# Substitutions in an antibody against an NFACT RNA binding domain

A phenylalanine in a loop, just beyond a proline and a glycine, is the most distinctive residue of the site studied here. The target is an NFACT RNA binding domain-containing protein from Bacillales, possibly a single domain of it, and the binder is an antibody Fv. None of these antibodies has been made or assayed, so every structure and binding effect is a prediction.

Target sequence: TVDDIDDIRDELAEQGFMKQRKQSKKKKQSKIQLQTYHSTDGDTILVGKNNKQNDYLTNKKARKNHLWFHTKDIPGSHVVILNESPSETTIKEAAMLAGYFSKAGSSAQIPVDYTEIRHVHKPSGAKPGFVTYDSQKTLFA

Starting antibody: VH: QVQLVESGGGVVQPGRSLRLSCAASGFTFKNYLMHWVRQAPGKGLEWVALISYDGSLKYYSDSVKGRFTISRDNSKNTLYLQLKSLRPDDTAVYYCVGGDSPGSSAGFEHWGQGTLVTVSS VL: DIQMTQSPSSLSASIGDRVTITCRASRHIGYRLNWYQHKPGRAPKLLIYEISSLEAGVPSRFSGSGSGTDFTFTISSLQPEDFATYYCQQDIINSSAFGGGTKVDIK

Co-folded model of the target and the binder:
Amino acid sequence: TVDDIDDIRDELAEQGFMKQRKQSKKKKQSKIQLQTYHSTDGDTILVGKNNKQNDYLTNKKARKNHLWFHTKDIPGSHVVILNESPSETTIKEAAMLAGYFSKAGSSAQIPVDYTEIRHVHKPSGAKPGFVTYDSQKTLFA
Amino acid sequence: QVQLVESGGGVVQPGRSLRLSCAASGFTFKNYLMHWVRQAPGKGLEWVALISYDGSLKYYSDSVKGRFTISRDNSKNTLYLQLKSLRPDDTAVYYCVGGDSPGSSAGFEHWGQGTLVTVSS
Amino acid sequence: DIQMTQSPSSLSASIGDRVTITCRASRHIGYRLNWYQHKPGRAPKLLIYEISSLEAGVPSRFSGSGSGTDFTFTISSLQPEDFATYYCQQDIINSSAFGGGTKVDIK
Repeated sequence: TVDDIDDIRDELAEQGFMKQRKQSKKKKQSKIQLQTYHSTDGDTILVGKNNKQNDYLTNKKARKNHLWFHTKDIPGSHVVILNESPSETTIKEAAMLAGYFSKAGSSAQIPVDYTEIRHVHKPSGAKPGFVTYDSQKTLFA
Repeated sequence: QVQLVESGGGVVQPGRSLRLSCAASGFTFKNYLMHWVRQAPGKGLEWVALISYDGSLKYYSDSVKGRFTISRDNSKNTLYLQLKSLRPDDTAVYYCVGGDSPGSSAGFEHWGQGTLVTVSS
Repeated sequence: DIQMTQSPSSLSASIGDRVTITCRASRHIGYRLNWYQHKPGRAPKLLIYEISSLEAGVPSRFSGSGSGTDFTFTISSLQPEDFATYYCQQDIINSSAFGGGTKVDIK
């Protein structure tokens, strides 16, 4: 089971579903780079891979009606689908990415919460990436 | 200010059991992954176990799996480690550790002072 | 299991020296690499998380870098209070592991 997470990482990388070589050119604003993925249906999925990226993605980049994904009860990446009306396939793939980039390495099924960005809040004074959220649905990935 | 205070360590014979407790204050305990980390005399740090925010997920190092049980009581802000079938190589200082919070990964931020467990005949 | 190989196991350096410690993971661990300082009789202290992020209150002479499997910790100008053992750690939730440690002694 420990190796399942690594297999998922390798498989995602090999299928072209994975992070593109996202080399932001030039500007100091491009200092925070998000990982970009494309779903089977062609939707763009953004992934934060550390606290700064997660904070930027959730609190600055994403719009209020975008879906936000995060593993339940376990630390991990914030994942956002940029399509406001994503297909069920894209939703499942975003949940899989959230599980893949979580700290729950060996679990074969990981509960993943998702909700609209409007329901995700950073409390005043919190460290980058810390959020509370509500109105979520849960999907096992 | 954050405080983690371990208790329950002591000297015990091989095969016996101990229960370690860790009282937490100064932060919202239920929002943190909690861990135990130990250090045997003259050795490095060894991660022992972790428990998720609501206690639904528990993970153990191979060296203690089947013998140790981690638990938490969020209403009392207390973390526990039940040590059974103790061996001499379980002798160590055991640290209570607070780690990540929801949505934010910051390593093992908060450490207690440790409690010594000595297993000898 | 992900093994963490830390080197050197010990070193001696003078106040003011640049100290470099390396850590290698047996496979890719993403950003899940942290560094700790541990002094005898005290609890370990988090210095750096997510490869290069300084914990609050940690002096800027401490830094981390690297990616994938190869990581480096640097003290730019060693101070008397930096005598300690330093540990890298990967913190993947079900298999967290520390490196073997590097004891830093003053000459």

Residues are numbered sequentially along each chain. Each mutant is built on the best design so far, the current lead, and compared with it.

## Light-chain Tyr31Met

Light-chain Tyr31, in CDR-L1, rests against target Lys49 and Asn50. Methionine here is strongly disfavored by the calculation. No reliable binding mode emerges, suggesting that a flexible chain cannot replace the broad ring.

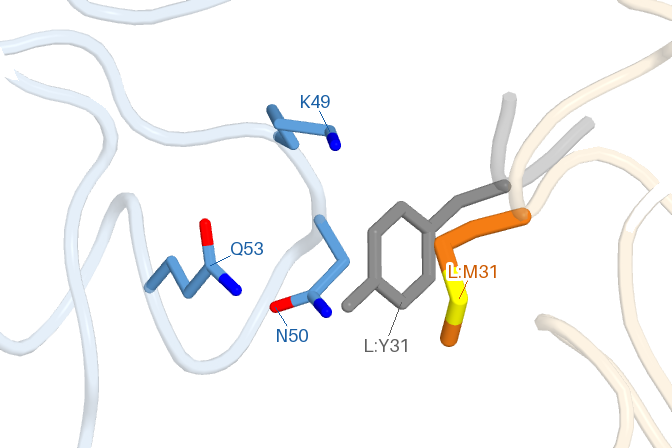
Light-chain Tyr31Met near target Lys49, Asn50 and Gln53, with the old side chain gray, the new one orange and target residues blue. Each close-up shows one of several predicted models, with close polar atoms joined by dashes; the text follows the consensus of the predictions, so the two can differ.

## Heavy-chain Asp100Ser

Heavy-chain Asp100, in CDR-H3, touches target Pro75 and forms a salt bridge with Lys103. With serine, predicted binding is essentially unchanged, and the lead stays. Serine keeps the proline contact while the antibody shifts, so the salt bridge appears dispensable.

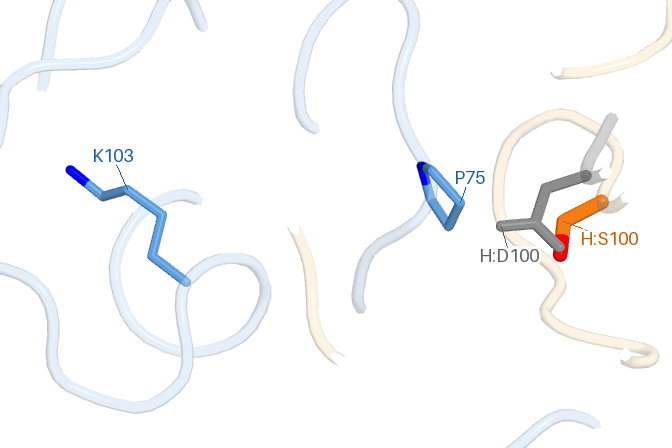
Heavy-chain Asp100Ser with target Pro75 and Lys103.

## Heavy-chain Ser104Lys

Heavy-chain Ser104 hydrogen-bonds to target Asn51 and the Pro128 backbone, and lies against Gly129 and Phe130. The lysine mutant is expected to be a much weaker binder. Its placement is uncertain; a long, charged side chain probably does not fit this niche.

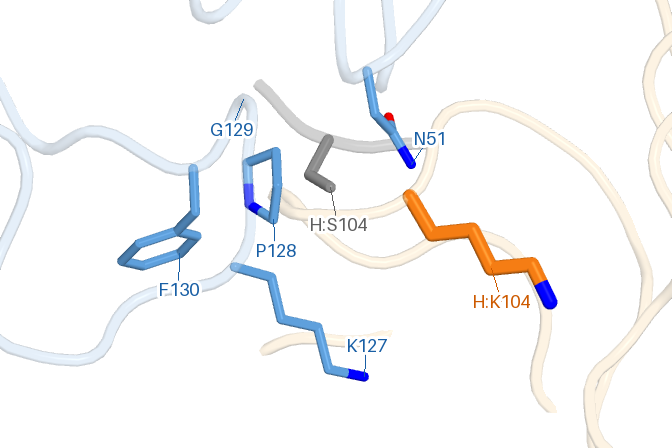
Heavy-chain Ser104Lys with target Asn51 and Lys127 through Phe130.

## Light-chain Tyr31Leu

Leucine replaces the ring lying on target Lys49 and Asn50. The predicted effect is negative. The complex cannot be modelled with confidence, and hydrophobicity alone seems insufficient here.

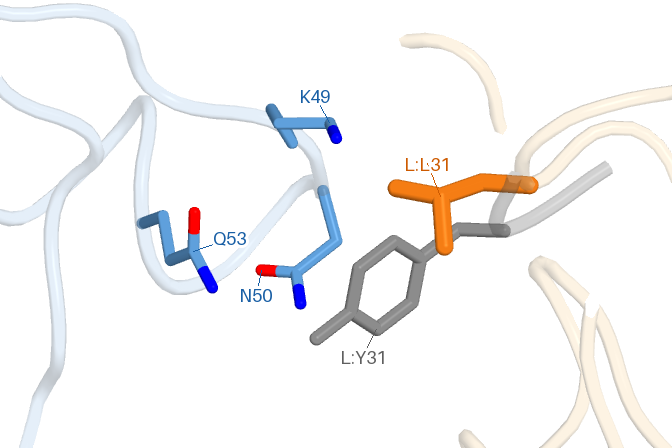
Light-chain Tyr31Leu near target Lys49, Asn50 and Gln53.

## Heavy-chain Ser105Phe

Heavy-chain Ser105 hydrogen-bonds to target Lys103 and, through its backbone, to Asn51. Phenylalanine is favored by the calculation, and this mutant becomes the current lead. The backbone bond survives, and the ring covers target Pro75 and Gly76 as the antibody repositions. Burying that loop surface plausibly outweighs the loss of the serine's bond and the heavy-chain Asp100 salt bridge.

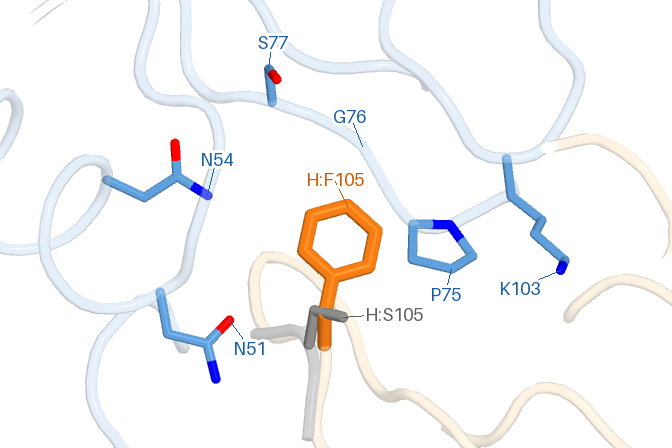
Heavy-chain Ser105Phe with target Asn51, Pro75, Gly76 and Lys103.

## Heavy-chain Ser52Asn and light-chain His28Tyr

Heavy-chain Ser52, in CDR-H2, contacts target Asp73, while light-chain His28 contacts target Leu12. The double mutant is far less likely to bind, by the model. Without a dependable structure, neither substitution can be singled out.

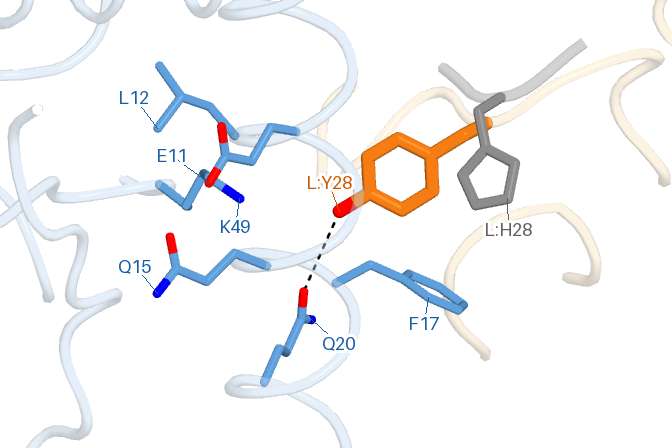
Light-chain His28Tyr near target Leu12, Gln15 and Phe17.

## Light-chain Tyr31His and Asn94Asp

Light-chain Tyr31 covers target Lys49 and Asn50. Light-chain Asn94, in CDR-L3, bonds to target Ser107 and the Lys103 backbone. The calculation disfavors the pair. Histidine only grazes the tyrosine's partners, and aspartate keeps just the Ser107 bond; either loss could contribute.

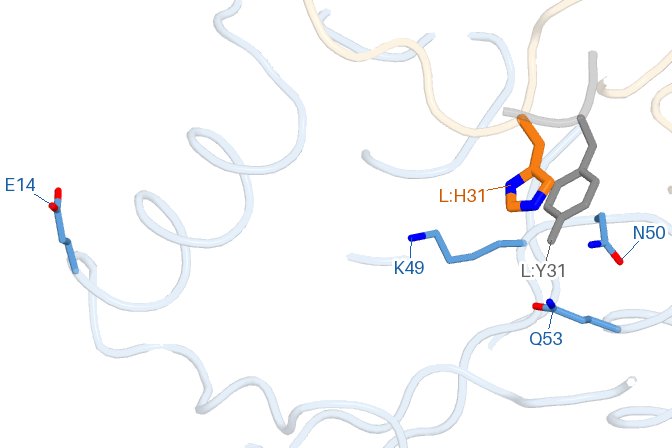
Light-chain Tyr31His near target Lys49 and Asn50.

## Heavy-chain Leu57Phe

Heavy-chain Leu57, in CDR-H2, sits against target Ile74 and Ile110. Phenylalanine makes no appreciable predicted difference and is not kept. It retains Ile74 but exchanges Ile110 for target Ala104, apparently an even trade.

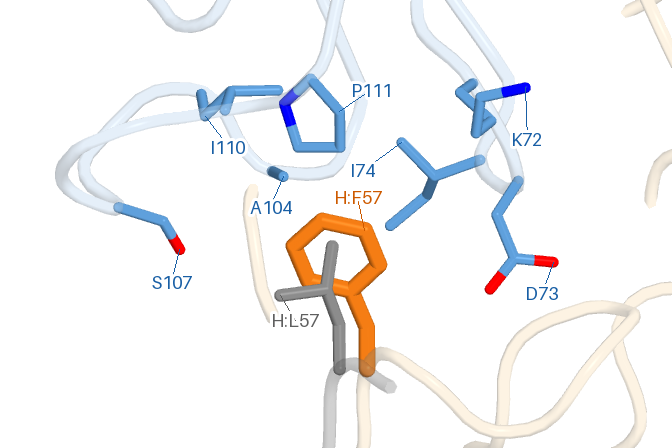
Heavy-chain Leu57Phe with target Ile74, Ala104 and Ile110.

## Heavy-chain Gly103His

The backbone of heavy-chain Gly103 hydrogen-bonds to target His70 and His78. A weaker binder is expected with histidine. The new side chain reaches target Phe130, but both bonds disappear, as does that from heavy-chain Ser104 to target Asn51. Glycine probably lets the loop approach more closely.

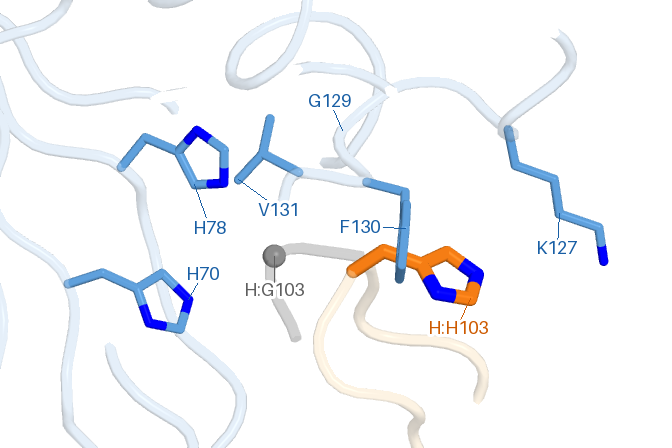
Heavy-chain Gly103His with target His70, His78 and Phe130.

## Light-chain Glu50Met and Ile92Phe

Light-chain Glu50, in CDR-L2, contacts target Asn50 and Asn51 and bonds to the latter's backbone; light-chain Ile92 merely brushes target Lys103. The predicted effect is strongly negative. Methionine retains only the Asn50 contact. Phenylalanine gains a backbone bond to Lys103, but light-chain Arg32 now lies near that like charge. Lost bonding and repulsion may both matter.

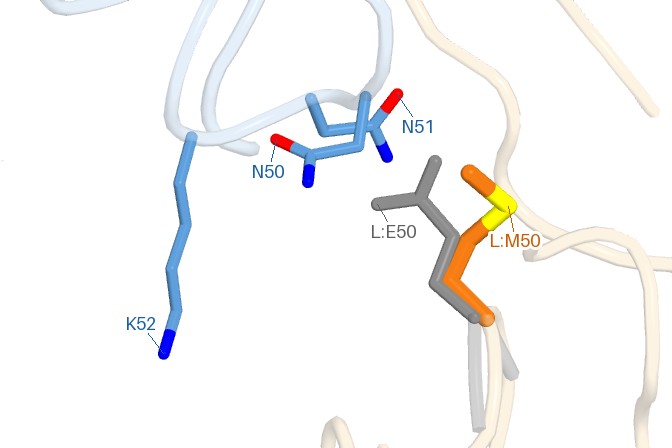
Light-chain Glu50Met with target Asn50, Asn51 and Lys52.

## Light-chain Tyr31Met with heavy-chain Phe105 present

In the current lead, light-chain Tyr31 still rests on target Lys49 and Asn50. Methionine makes binding less likely, by the model. It scarcely reaches Asn50, and packing on target Lys127 and Ile110 is lost elsewhere, so the ring may steady the wider interface.

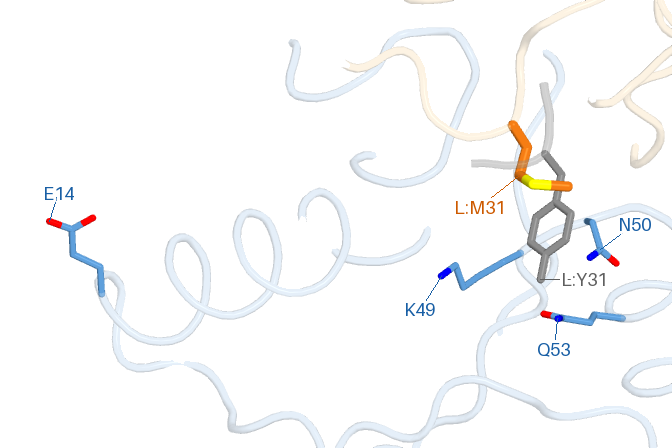
Light-chain Tyr31Met near target Lys49, Asn50 and Gln53.

## Heavy-chain Asp54Gln and Ser101Gly

Heavy-chain Asp54 sits against the like-charged target Asp73, and heavy-chain Ser101 touches target Phe130. The calculation favors this mutant, which becomes the current lead. Gln54 and neighboring heavy-chain Ser56 gain backbone bonds to Asp73, while Gly101 makes little contact. Relief of repulsion is a likely explanation, although neither substitution is examined alone.

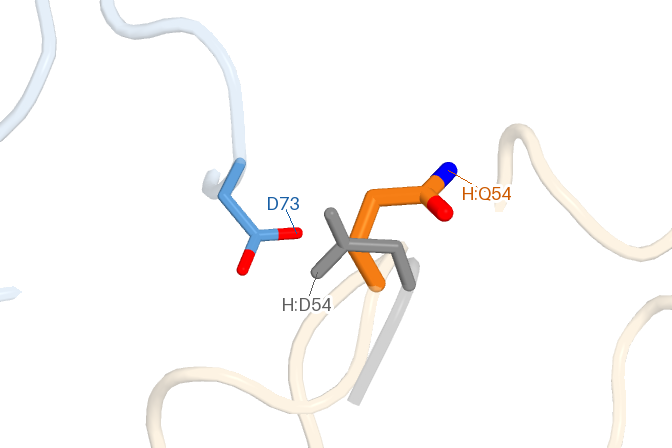
Heavy-chain Asp54Gln beside target Asp73.

## Heavy-chain Leu33Asn, Ser56His and Asp100Val

Heavy-chain Leu33, in CDR-H1, and Asp100 both touch target Pro75, while heavy-chain Ser56 bonds to target Asp73. This mutant is expected to bind more weakly. As the antibody shifts, Asn33 bonds to the Asp73 backbone, Val100 moves to target Phe130, and His56 loses the serine's bonds. Heavy-chain Tyr53 also loses bonds to Asp73, suggesting a loosened grip on that loop.

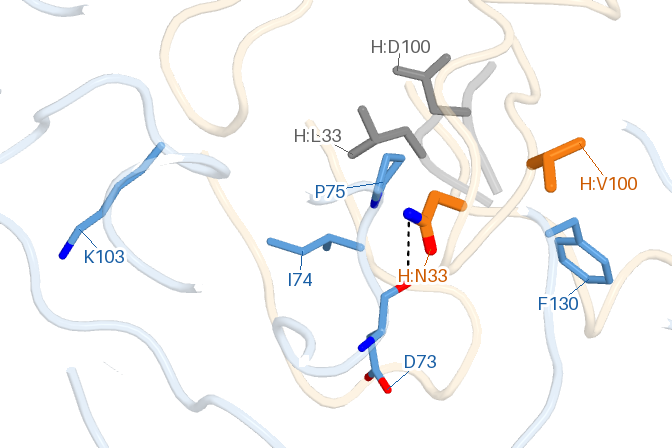
Heavy-chain Leu33Asn and Asp100Val with target Asp73, Pro75 and Phe130.

## Heavy-chain Leu57Phe with Gln54 and Gly101 present

Heavy-chain Leu57 now packs against target Ile74 alone. Here the phenylalanine mutant is expected to be a stronger binder, and it becomes the current lead. The ring spans target Asp73, Ile74 and Ala104. With no Ile110 contact to surrender, the earlier trade may have become a net gain.

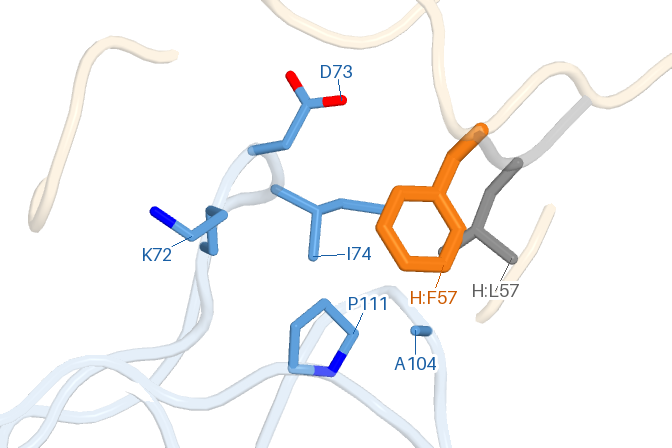
Heavy-chain Leu57Phe with target Asp73, Ile74 and Ala104.

## Heavy-chain Asn31Tyr with light-chain Ile93Gly and Asn94Ser

Heavy-chain Asn31, in CDR-H1, grazes target Phe130. Light-chain Ile93 touches target Gly105, and light-chain Asn94 pairs backbones with target Lys103. The predicted effect is positive, making this the current lead. The new tyrosine packs on target Phe130 and Thr132. Ser94 preserves the backbone pairing, and Gly93 gains a backbone bond to Lys103 as light-chain Ser95 loses one. Aromatic packing may help, but the contributions cannot be separated.

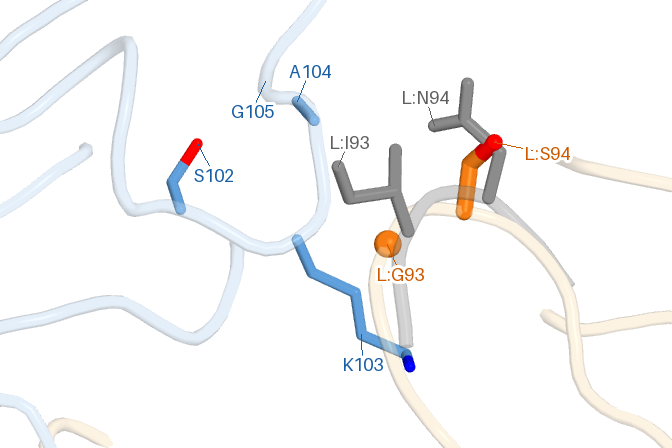
Light-chain Asn94Ser and Ile93Gly beside target Ser102 through Gly105.

## Light-chain Leu33Phe and Ile92Tyr

Neither light-chain Leu33 nor Ile92 makes lasting contact with the target. The calculation is indifferent to the pair, and the lead stays. Neither new ring engages the target, which probably explains the result.

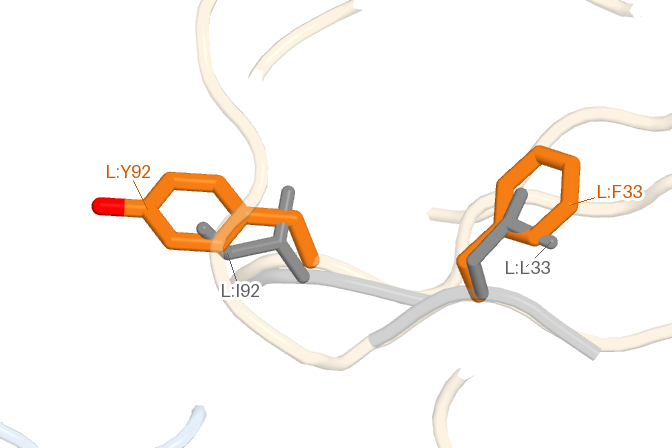
Light-chain Leu33Phe and Ile92Tyr, with no target residue close enough to draw.

## Heavy-chain Tyr59Arg with light-chain Tyr31Arg and Asp91Pro

Heavy-chain Tyr59 bonds to target Ser107, and light-chain Tyr31 covers target Lys49 and Asn50. Light-chain Asp91 holds target Lys103 by a salt bridge and a backbone bond. The combination is strongly disfavored by the calculation. Arg59 keeps its bond, but Arg31 disengages, Pro91 hardly reaches Lys103, and the antibody shifts. The light-chain losses are the likelier causes.

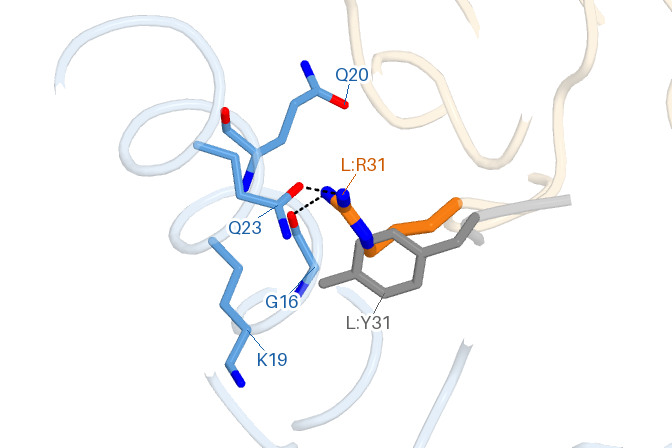
Light-chain Tyr31Arg near target Gly16, Lys19, Gln20 and Gln23, with the old binder overlaid on the new pose.

## The resulting antibody

The best design carries heavy-chain Asn31Tyr, Asp54Gln, Leu57Phe, Ser101Gly and Ser105Phe, with light-chain Ile93Gly and Asn94Ser. It is predicted to bind far better than the starting antibody, and its interface is modelled with confidence.

Final antibody: VH: QVQLVESGGGVVQPGRSLRLSCAASGFTFKYYLMHWVRQAPGKGLEWVALISYQGSFKYYSDSVKGRFTISRDNSKNTLYLQLKSLRPDDTAVYYCVGGDGPGSFAGFEHWGQGTLVTVSS VL: DIQMTQSPSSLSASIGDRVTITCRASRHIGYRLNWYQHKPGRAPKLLIYEISSLEAGVPSRFSGSGSGTDFTFTISSLQPEDFATYYCQQDIGSSSAFGGGTKVDIK

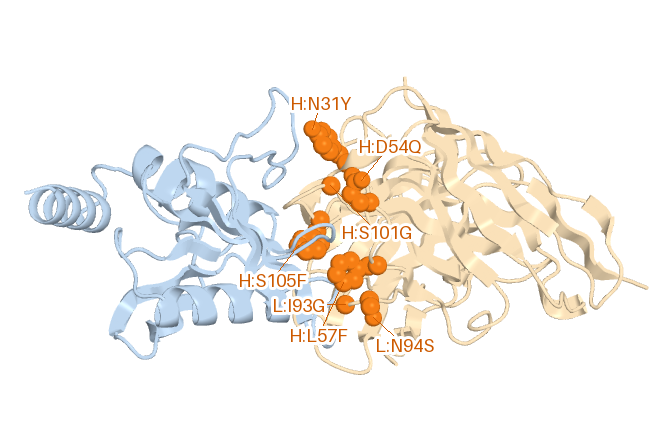
The final complex, with the target pale blue, the antibody pale orange and substituted side chains as orange spheres.

## What the predictions favor

The predictions favor aromatic cover for the target loop from Asp73 to Gly76. Phenylalanine helps at heavy-chain 105 and, depending on the background, at heavy-chain 57. Around target Asp73, the favored designs offer neutral hydrogen-bonding residues: heavy-chain Ser52, Gln54 and Ser56. Tyrosine at heavy-chain 31 appears to suit target Phe130, though it is seen only alongside other substitutions.

Heavy-chain Gly103 and Ser104 are best kept small, bonding to target His70, His78 and Asn51. Light-chain 31 favors tyrosine against target Lys49 and Asn50; every replacement tried, alone or in combination, lowers predicted binding. Light-chain Glu50 and Asp91 seem worth preserving for target Asn51 and Lys103, although that evidence comes from combined substitutions.

The model argues against crowding the CDR-H3 tip at positions 103 and 104 and, more tentatively, against placing like charges beside target Asp73 or Lys103. Added bulk that never reaches the target brings no predicted gain.